# Reshaping a minibinder for an XRE family regulator

The target is a DNA-binding XRE family transcriptional regulator from Bacteroidota, possibly a single domain of it: MTTTKPNHIGRKIARIRELRGMKQETLAEQLGISQQSVSHIEQSETLDDAKLKEVAKVLGVTKEAIEAFSEEAAINFFNNFQDSSEGTFNNHCTFNPLDKVVELYERLVQAEKDKVVYLEELLKKK

The starting design is a 65-residue minibinder: PSEEELREFMRETAKNYVNVPEREVSMNVGRQAAWLYAVKGLSERLAKRFYRMFMEMVREAKANQ

Structure prediction before any mutation:
């Protein structure tokens, strides 16, 4: 069976978790379920809405971001940084204070975008 | 947060990586840049800027050892 499906939710969860450098064990702990349950979730094409929202919250995203995630775009982008041609999301669980740095950078970017939108609206009225 | 406050926080955070090989730091920071691009929807340019800013600070921290 070789059906390509654009919205394999479990695979998207796995990839997003790997981008955060989070182990399945860590995700399970934060969700309050077994690691086996996380593995099952990541092998499943679908997940009920309530559970997906819980997973999204732990990963620091929205369920909509998980649903829209492009695995290929992330891999291609990552490969453009690295000298390596292997292009893998290594599952290295580095607990990291980068979560806060990333959050603050996002907020700064959003604030700058808001200023640009405001200024563009003013210019259109002239 | 102001840009200066963000930079200060990034510099403090970068000190946690002075004993980590730069290639390993680069992979970790690259994953976060991919997160910003592919999950949070930042432009490729802004995600790459995050990577460059943080890697510069790690290099500075290593040079100050």
């Amino acid at each position: 069976m070789t059906t390509t499906k654009p919205n394999h939710i479990g695979r998207k969860i796995a990839r997003i978790r790997e981008l955060r450098g989070m182990k399945q064990e860590t995700l399970a702990e934060q969700l309050g379920i077994s690691q086996q349950s996380v593995s099952h979730i990541e092998q499943s094409e679908t997940l009920d809405d309530a559970k997906l929202k819980e997973v999204a919250k732990v990963l620091g995203v929205t369920k909509e971001a998980i649903e829209a995630f492009s695995e290929e775009a992330a891999i291609n982008f990552f490969n453009n940084f690295q000298d390596s041609s292997e292009g893998t999301f290594n599952n290295h669980c580095t607990f990291n204070p980068l979560d806060k740095v990333v959050e603050l950078y996002e907020r700064l970017v959003q604030a700058e975008k808001d200023k640009v939108v405001y200024l563009e609206e003013l210019l259109k009225k002239k | 947060p102001s840009e200066e406050e963000l930079r200060e926080f990034m510099r403090e955070t970068a000190k946690n990586y002075v004993n980590v090989p730069e290639r390993e730091v680069s992979m970790n920071v690259g994953r976060q840049a991919a997160w910003l691009y592919a999950v949070k929807g930042l432009s490729e340019r802004l995600a790459k800027r995050f990577y460059r800013m943080f890697m510069e600070m790690v290099r500075e921290a290593k040079a100050n050892q």

The binder's three helices meet a largely helical site. Helix 1 lies along target residues L98 to L108. Helix 2 touches the target's L19, R20, F77 and V102, while helix 3 reaches its F77, F81 and Y105.

Every structure, gain, loss and tie here is a computational estimate, not a measurement. Each candidate mutates the best binder so far, called the reference.

## A33L and L46K

The predicted affinity of the A33L/L46K variant comes out far behind the reference, here the starting design. The binder's A33, in helix 2, sits against target F77 and F81. Its L46, in helix 3, touches target V109 and hydrogen-bonds to Y105 through its backbone. The candidate cannot be placed reliably on the target, and either mutation could be responsible.

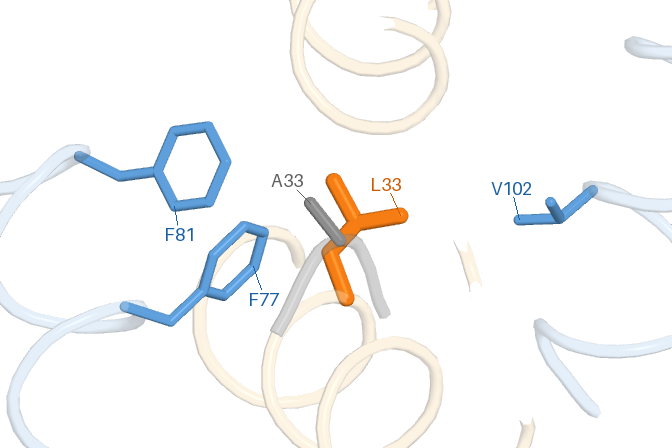
A33L, with the old side chain in gray, the new one in orange and target F77, F81 and V102 in blue. These views use one predicted model apiece and draw its polar contacts as dashes; a bond that most other predictions lack is treated as absent in the text.

## A33N

The binder bearing A33N alone is predicted to underperform the reference by a wide margin. Again, no trustworthy complex emerges. Asparagine is larger than alanine, as is leucine, so the space beside the target's phenylalanines may fit only a very small side chain.

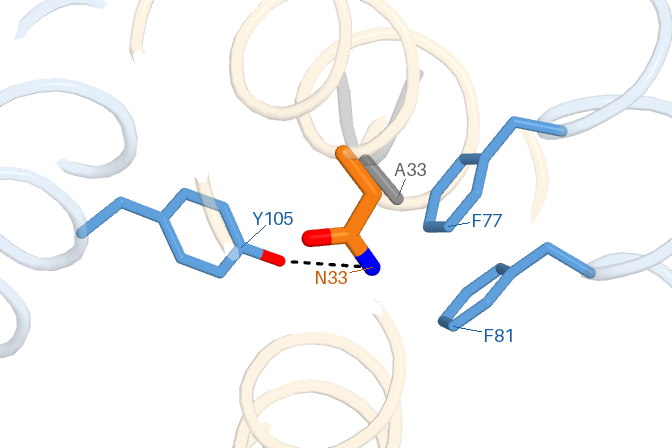
A33N with target F77, F81 and Y105.

## P1Q

Against the target, the P1Q form is predicted to perform far better than the reference. The binder's N-terminal proline rests on target R107, whereas glutamine only grazes R107 and A111. The benefit may come from helix 1 resettling: binder E3 gains contact with target E112, and binder R7 reaches L108 and forms a salt bridge to E112, although L6 and F9 give up some contacts. This candidate becomes the reference.

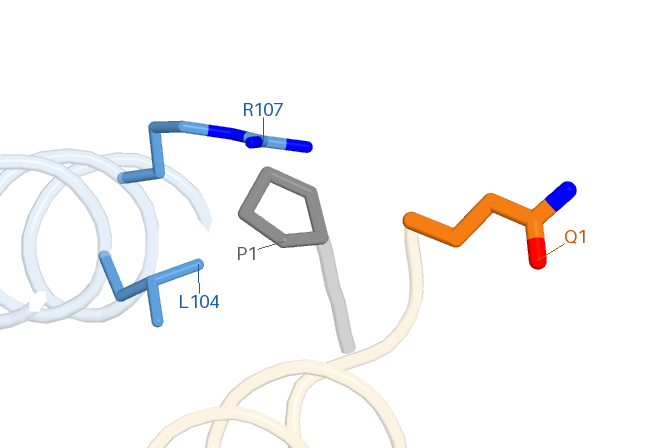
P1Q with target L104 and R107.

## E3I and R49K

The E3I/R49K variant falls far behind in computed affinity. In helix 1, isoleucine keeps E3's contact with target L108 and removes a like-charge pairing with E112, but forfeits a salt bridge to K115. In helix 3, R49 lies against target Y105, hydrogen-bonds to it and forms a salt bridge with E112. Lysine keeps the charge yet merely brushes Y105. Both losses could contribute.

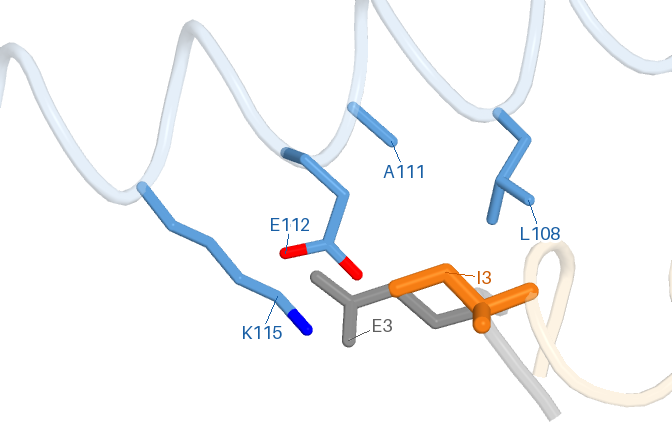
E3I with target L108, A111, E112 and K115.

## M57A

The binder bearing M57A is expected to fall well short of the reference. Neither side chain holds a steady contact with the target from this spot in helix 3, so direct contacts do not explain the result. Methionine may support the binder's own fold. Helix 1 also shifts, with E3 leaving target E112 and K115, and L6 leaving R107.

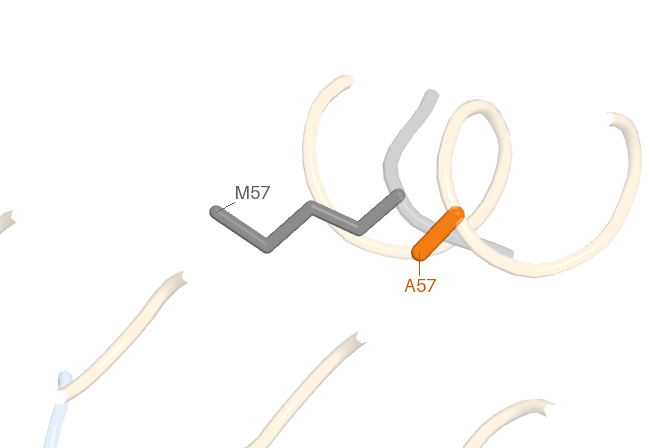
M57A, with no target residue near enough to draw.

## Y17K and R49Y

The Y17K/R49Y form performs far worse than the reference in the predictions. Binder Y17, in helix 1, covers the target's hydrophobic F95 and L98, and lysine finds no lasting partner there. Tyrosine at 49 still leans on target Y105 but loses arginine's hydrogen bond and salt bridge. This candidate cannot separate the two effects.

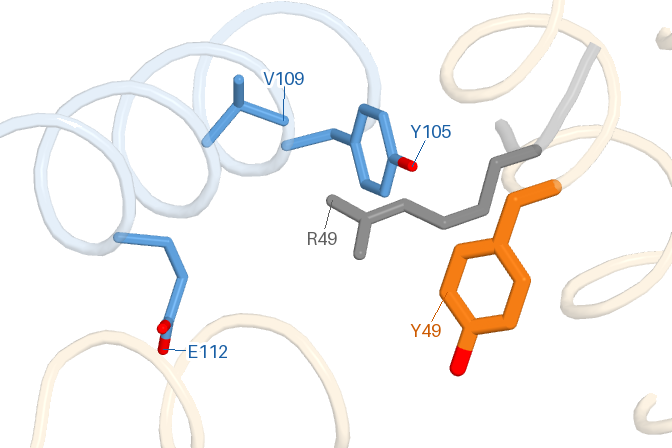
R49Y with target Y105, V109 and E112, in the double mutant.

## R49Y

The predicted affinity of R49Y on its own also comes out far behind. The ring keeps contact with target Y105, but the hydrogen bond to it and the salt bridge to E112 disappear. Lysine lost the same two interactions, which suggests that arginine's long reach and branched, charged tip both matter.

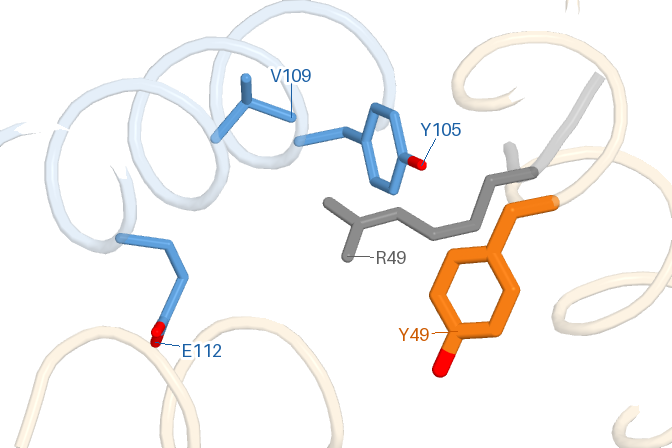
R49Y with target Y105, V109 and E112, in the single mutant.

## V20Q and W35Y

The binder bearing V20Q and W35Y is predicted to outperform the reference. At binder loop position 20, valine's contact with target F95 gives way to a light touch on N96, and binder Y17 and N28 also leave F95. In helix 2, W35 touches target I16, L19, R20 and V61. Tyrosine keeps L19 and R20, trades the others for V102, and adds a hydrogen bond to R20.

A ring with a hydroxyl plausibly suits this mix of greasy and charged neighbors, but neither mutation is tested alone. Both carry forward into the new reference.

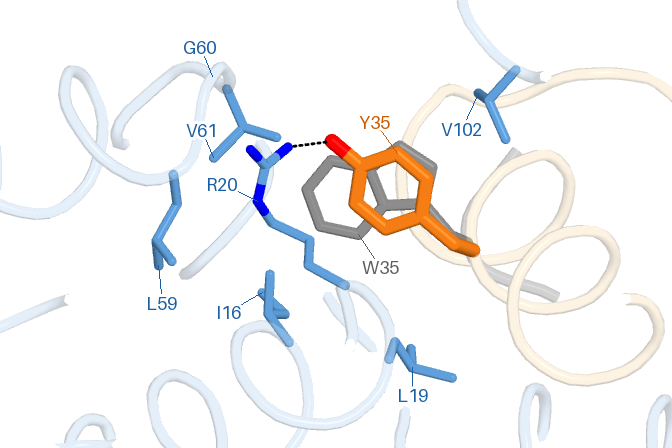
W35Y with target residues including I16, L19, R20, V61 and V102.

## M27S and L46E

Against the target, the M27S/L46E form is expected to do far worse than the reference. In helix 2, serine exchanges methionine's contact with target H92 for a hydrogen bond to the T88 backbone. Glutamate at 46 retains leucine's contacts with target Y105 and V109, but puts a charge beside that valine. Either change could be costly.

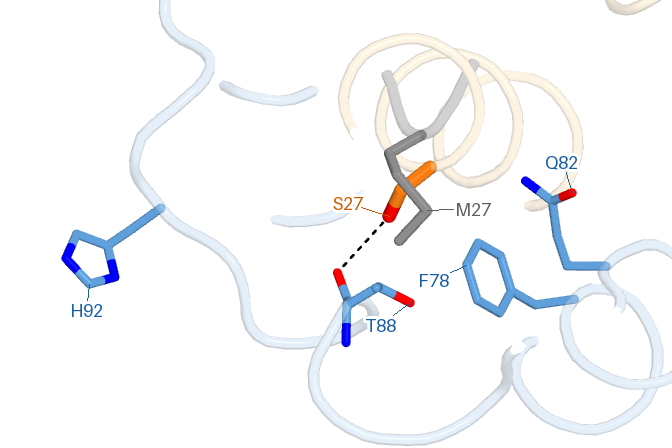
M27S with target F78, Q82, T88 and H92.

## L42V

The modelled affinity of the L42V variant trails the reference badly. From the loop between helices 2 and 3, leucine reaches target Y105, while the shorter valine touches V109 instead. Losing cover over that aromatic ring may be the cost, though helix 1 shifts too, as it does with M57A.

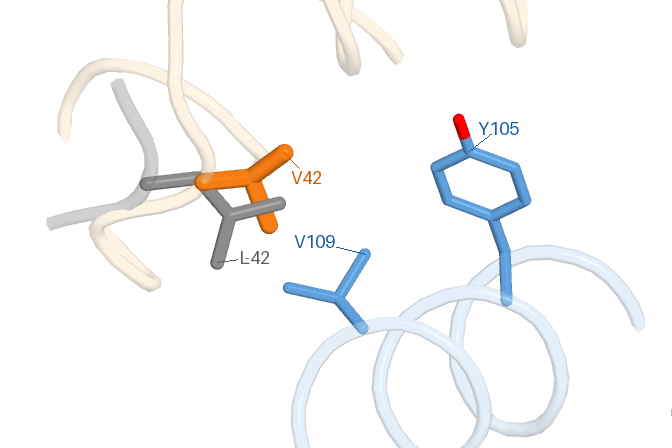
L42V with target Y105 and V109.

## R7K

The binder bearing R7K is predicted to perform much like the reference. Lysine preserves this helix 1 contact with target L108 but drops the salt bridge to E112, and binder S26 loses a hydrogen bond to target Q82. The bridge from position 7 therefore seems dispensable. With no clear gain, the reference keeps R7.

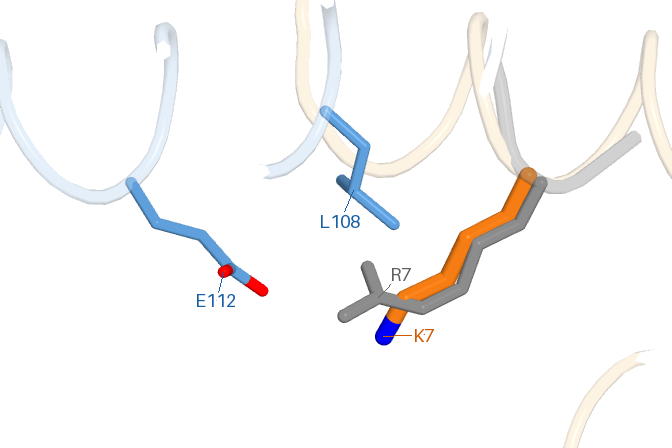
R7K with target L108 and E112.

## M10L

The M10L form fares far worse than the reference in the modelled complex. Methionine extends from helix 1 to target V101, L104 and Y105, whereas leucine only skims V101. Both are hydrophobic, so the difference probably lies in shape: a long, flexible chain can go where a branched one cannot.

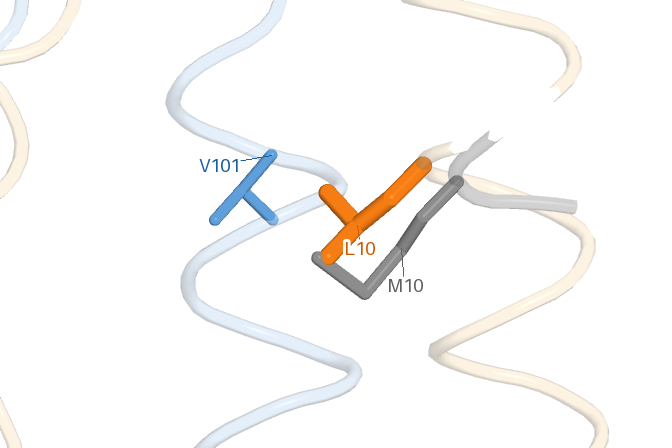
M10L with target V101, the old binder laid onto the new pose.

## F9V

In predicted affinity, the F9V variant lands far behind the reference. Both side chains touch target L104 from helix 1, so the local contacts say little about why. The smaller valine may bury less surface or steady the helix less well, and binder E3 again loses its salt bridge to target K115.

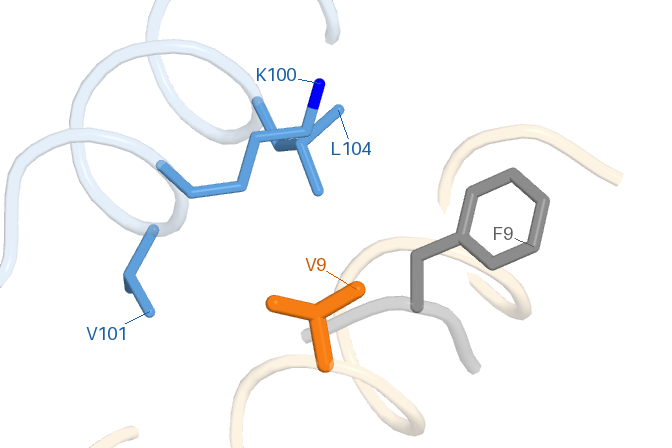
F9V with target K100, V101 and L104.

## Q32W

The binder bearing Q32W is computed to underperform the reference heavily. Glutamine in helix 2 nestles against target L98 and V102 and hydrogen-bonds to the backbone of L19. Tryptophan keeps the first two and adds R20 and D99, but loses the hydrogen bond. Broader contact apparently cannot replace that well-placed polar link.

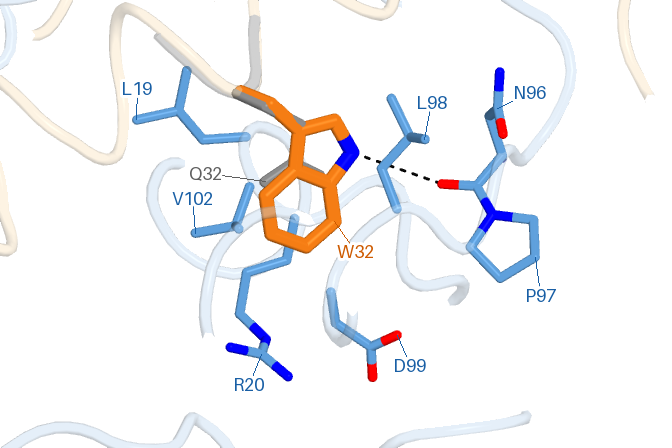
Q32W with target residues including L19, R20, L98, D99 and V102.

## A33V and K48F

Against the target, the A33V/K48F form is predicted to perform far worse than the reference. Binder A33 sits on target F77, and K48 stretches from helix 3 across F77 and F81. The mutant yields no dependable binding arrangement. That fits the earlier hint of crowding at 33, but K48F may contribute too.

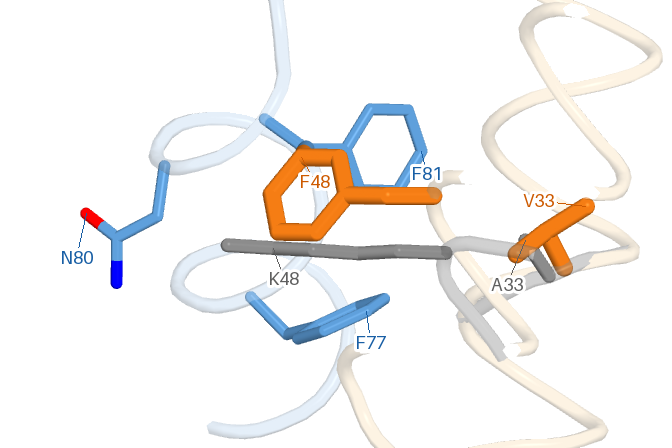
K48F and A33V with target F77, N80 and F81.

## F54N

The expected affinity of the F54N variant comes out well below the reference. Phenylalanine in helix 3 rests against target V101, and asparagine keeps no stable contact. A small polar group is probably a poor substitute on this hydrophobic patch.

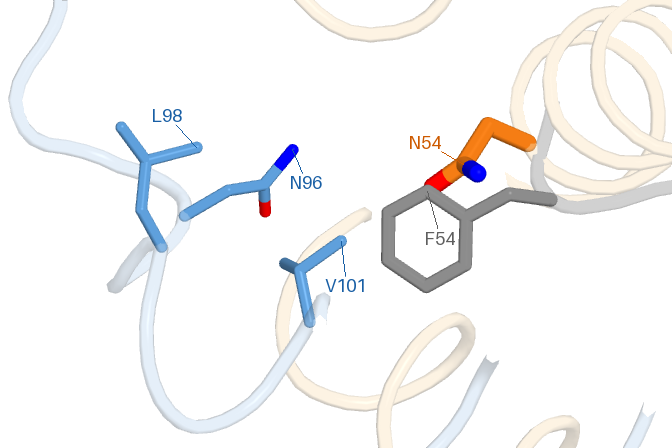
F54N with target N96, L98 and V101.

## M27S and Q32I

The binder bearing M27S and Q32I is predicted to lag far behind the reference. Serine leaves target H92 and only brushes F78 and Q82. Isoleucine keeps glutamine's contacts with target L98 and V102 but cannot hydrogen-bond to the L19 backbone. That echoes Q32W, although M27S may share the blame.

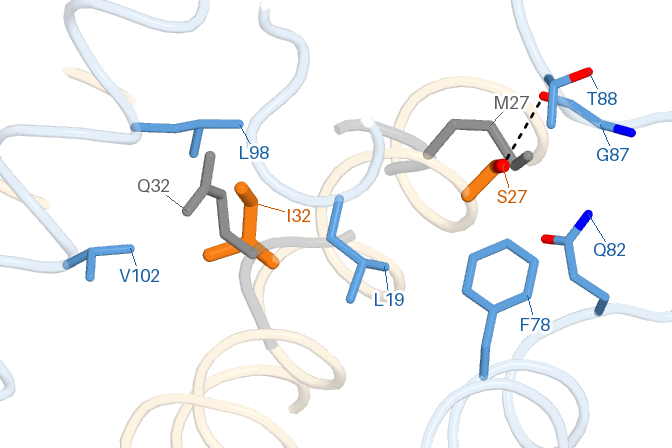
Q32I and M27S with target residues including L19, F78, Q82, L98 and V102.

## The final design

The best design carries P1Q, V20Q and W35Y, and is predicted to bind far better than the start, with a confidently modelled interface: QSEEELREFMRETAKNYVNQPEREVSMNVGRQAAYLYAVKGLSERLAKRFYRMFMEMVREAKANQ

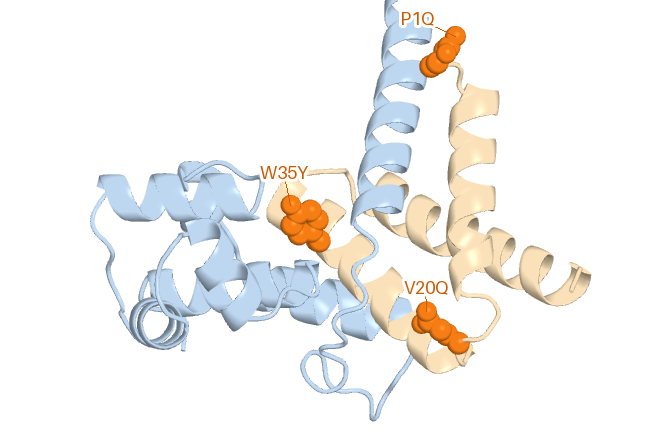
The final complex, with the target pale blue, the binder pale orange and side chains that differ from the start as orange spheres.

## What this target wants

The predictions favor hydrophobic cover over the target's V101, L104 and Y105, supplied by binder F9, M10, L42 and F54. Size and shape count, since even swaps to other hydrophobic residues are costly at 9, 10 and 42. Beside target F77, they favor a small alanine at binder position 33.

They also favor precise polar links, from binder Q32 to the target's L19 backbone and from binder R49 to Y105 and E112. Glutamine is preferred to proline at position 1, and Q20 and Y35 are favored as a pair. Position 7 accepts arginine or lysine.

The models argue against enlarging residue 33, trading the polar links at 32 or 49 for bulk, and trimming M57 just because it sits away from the target.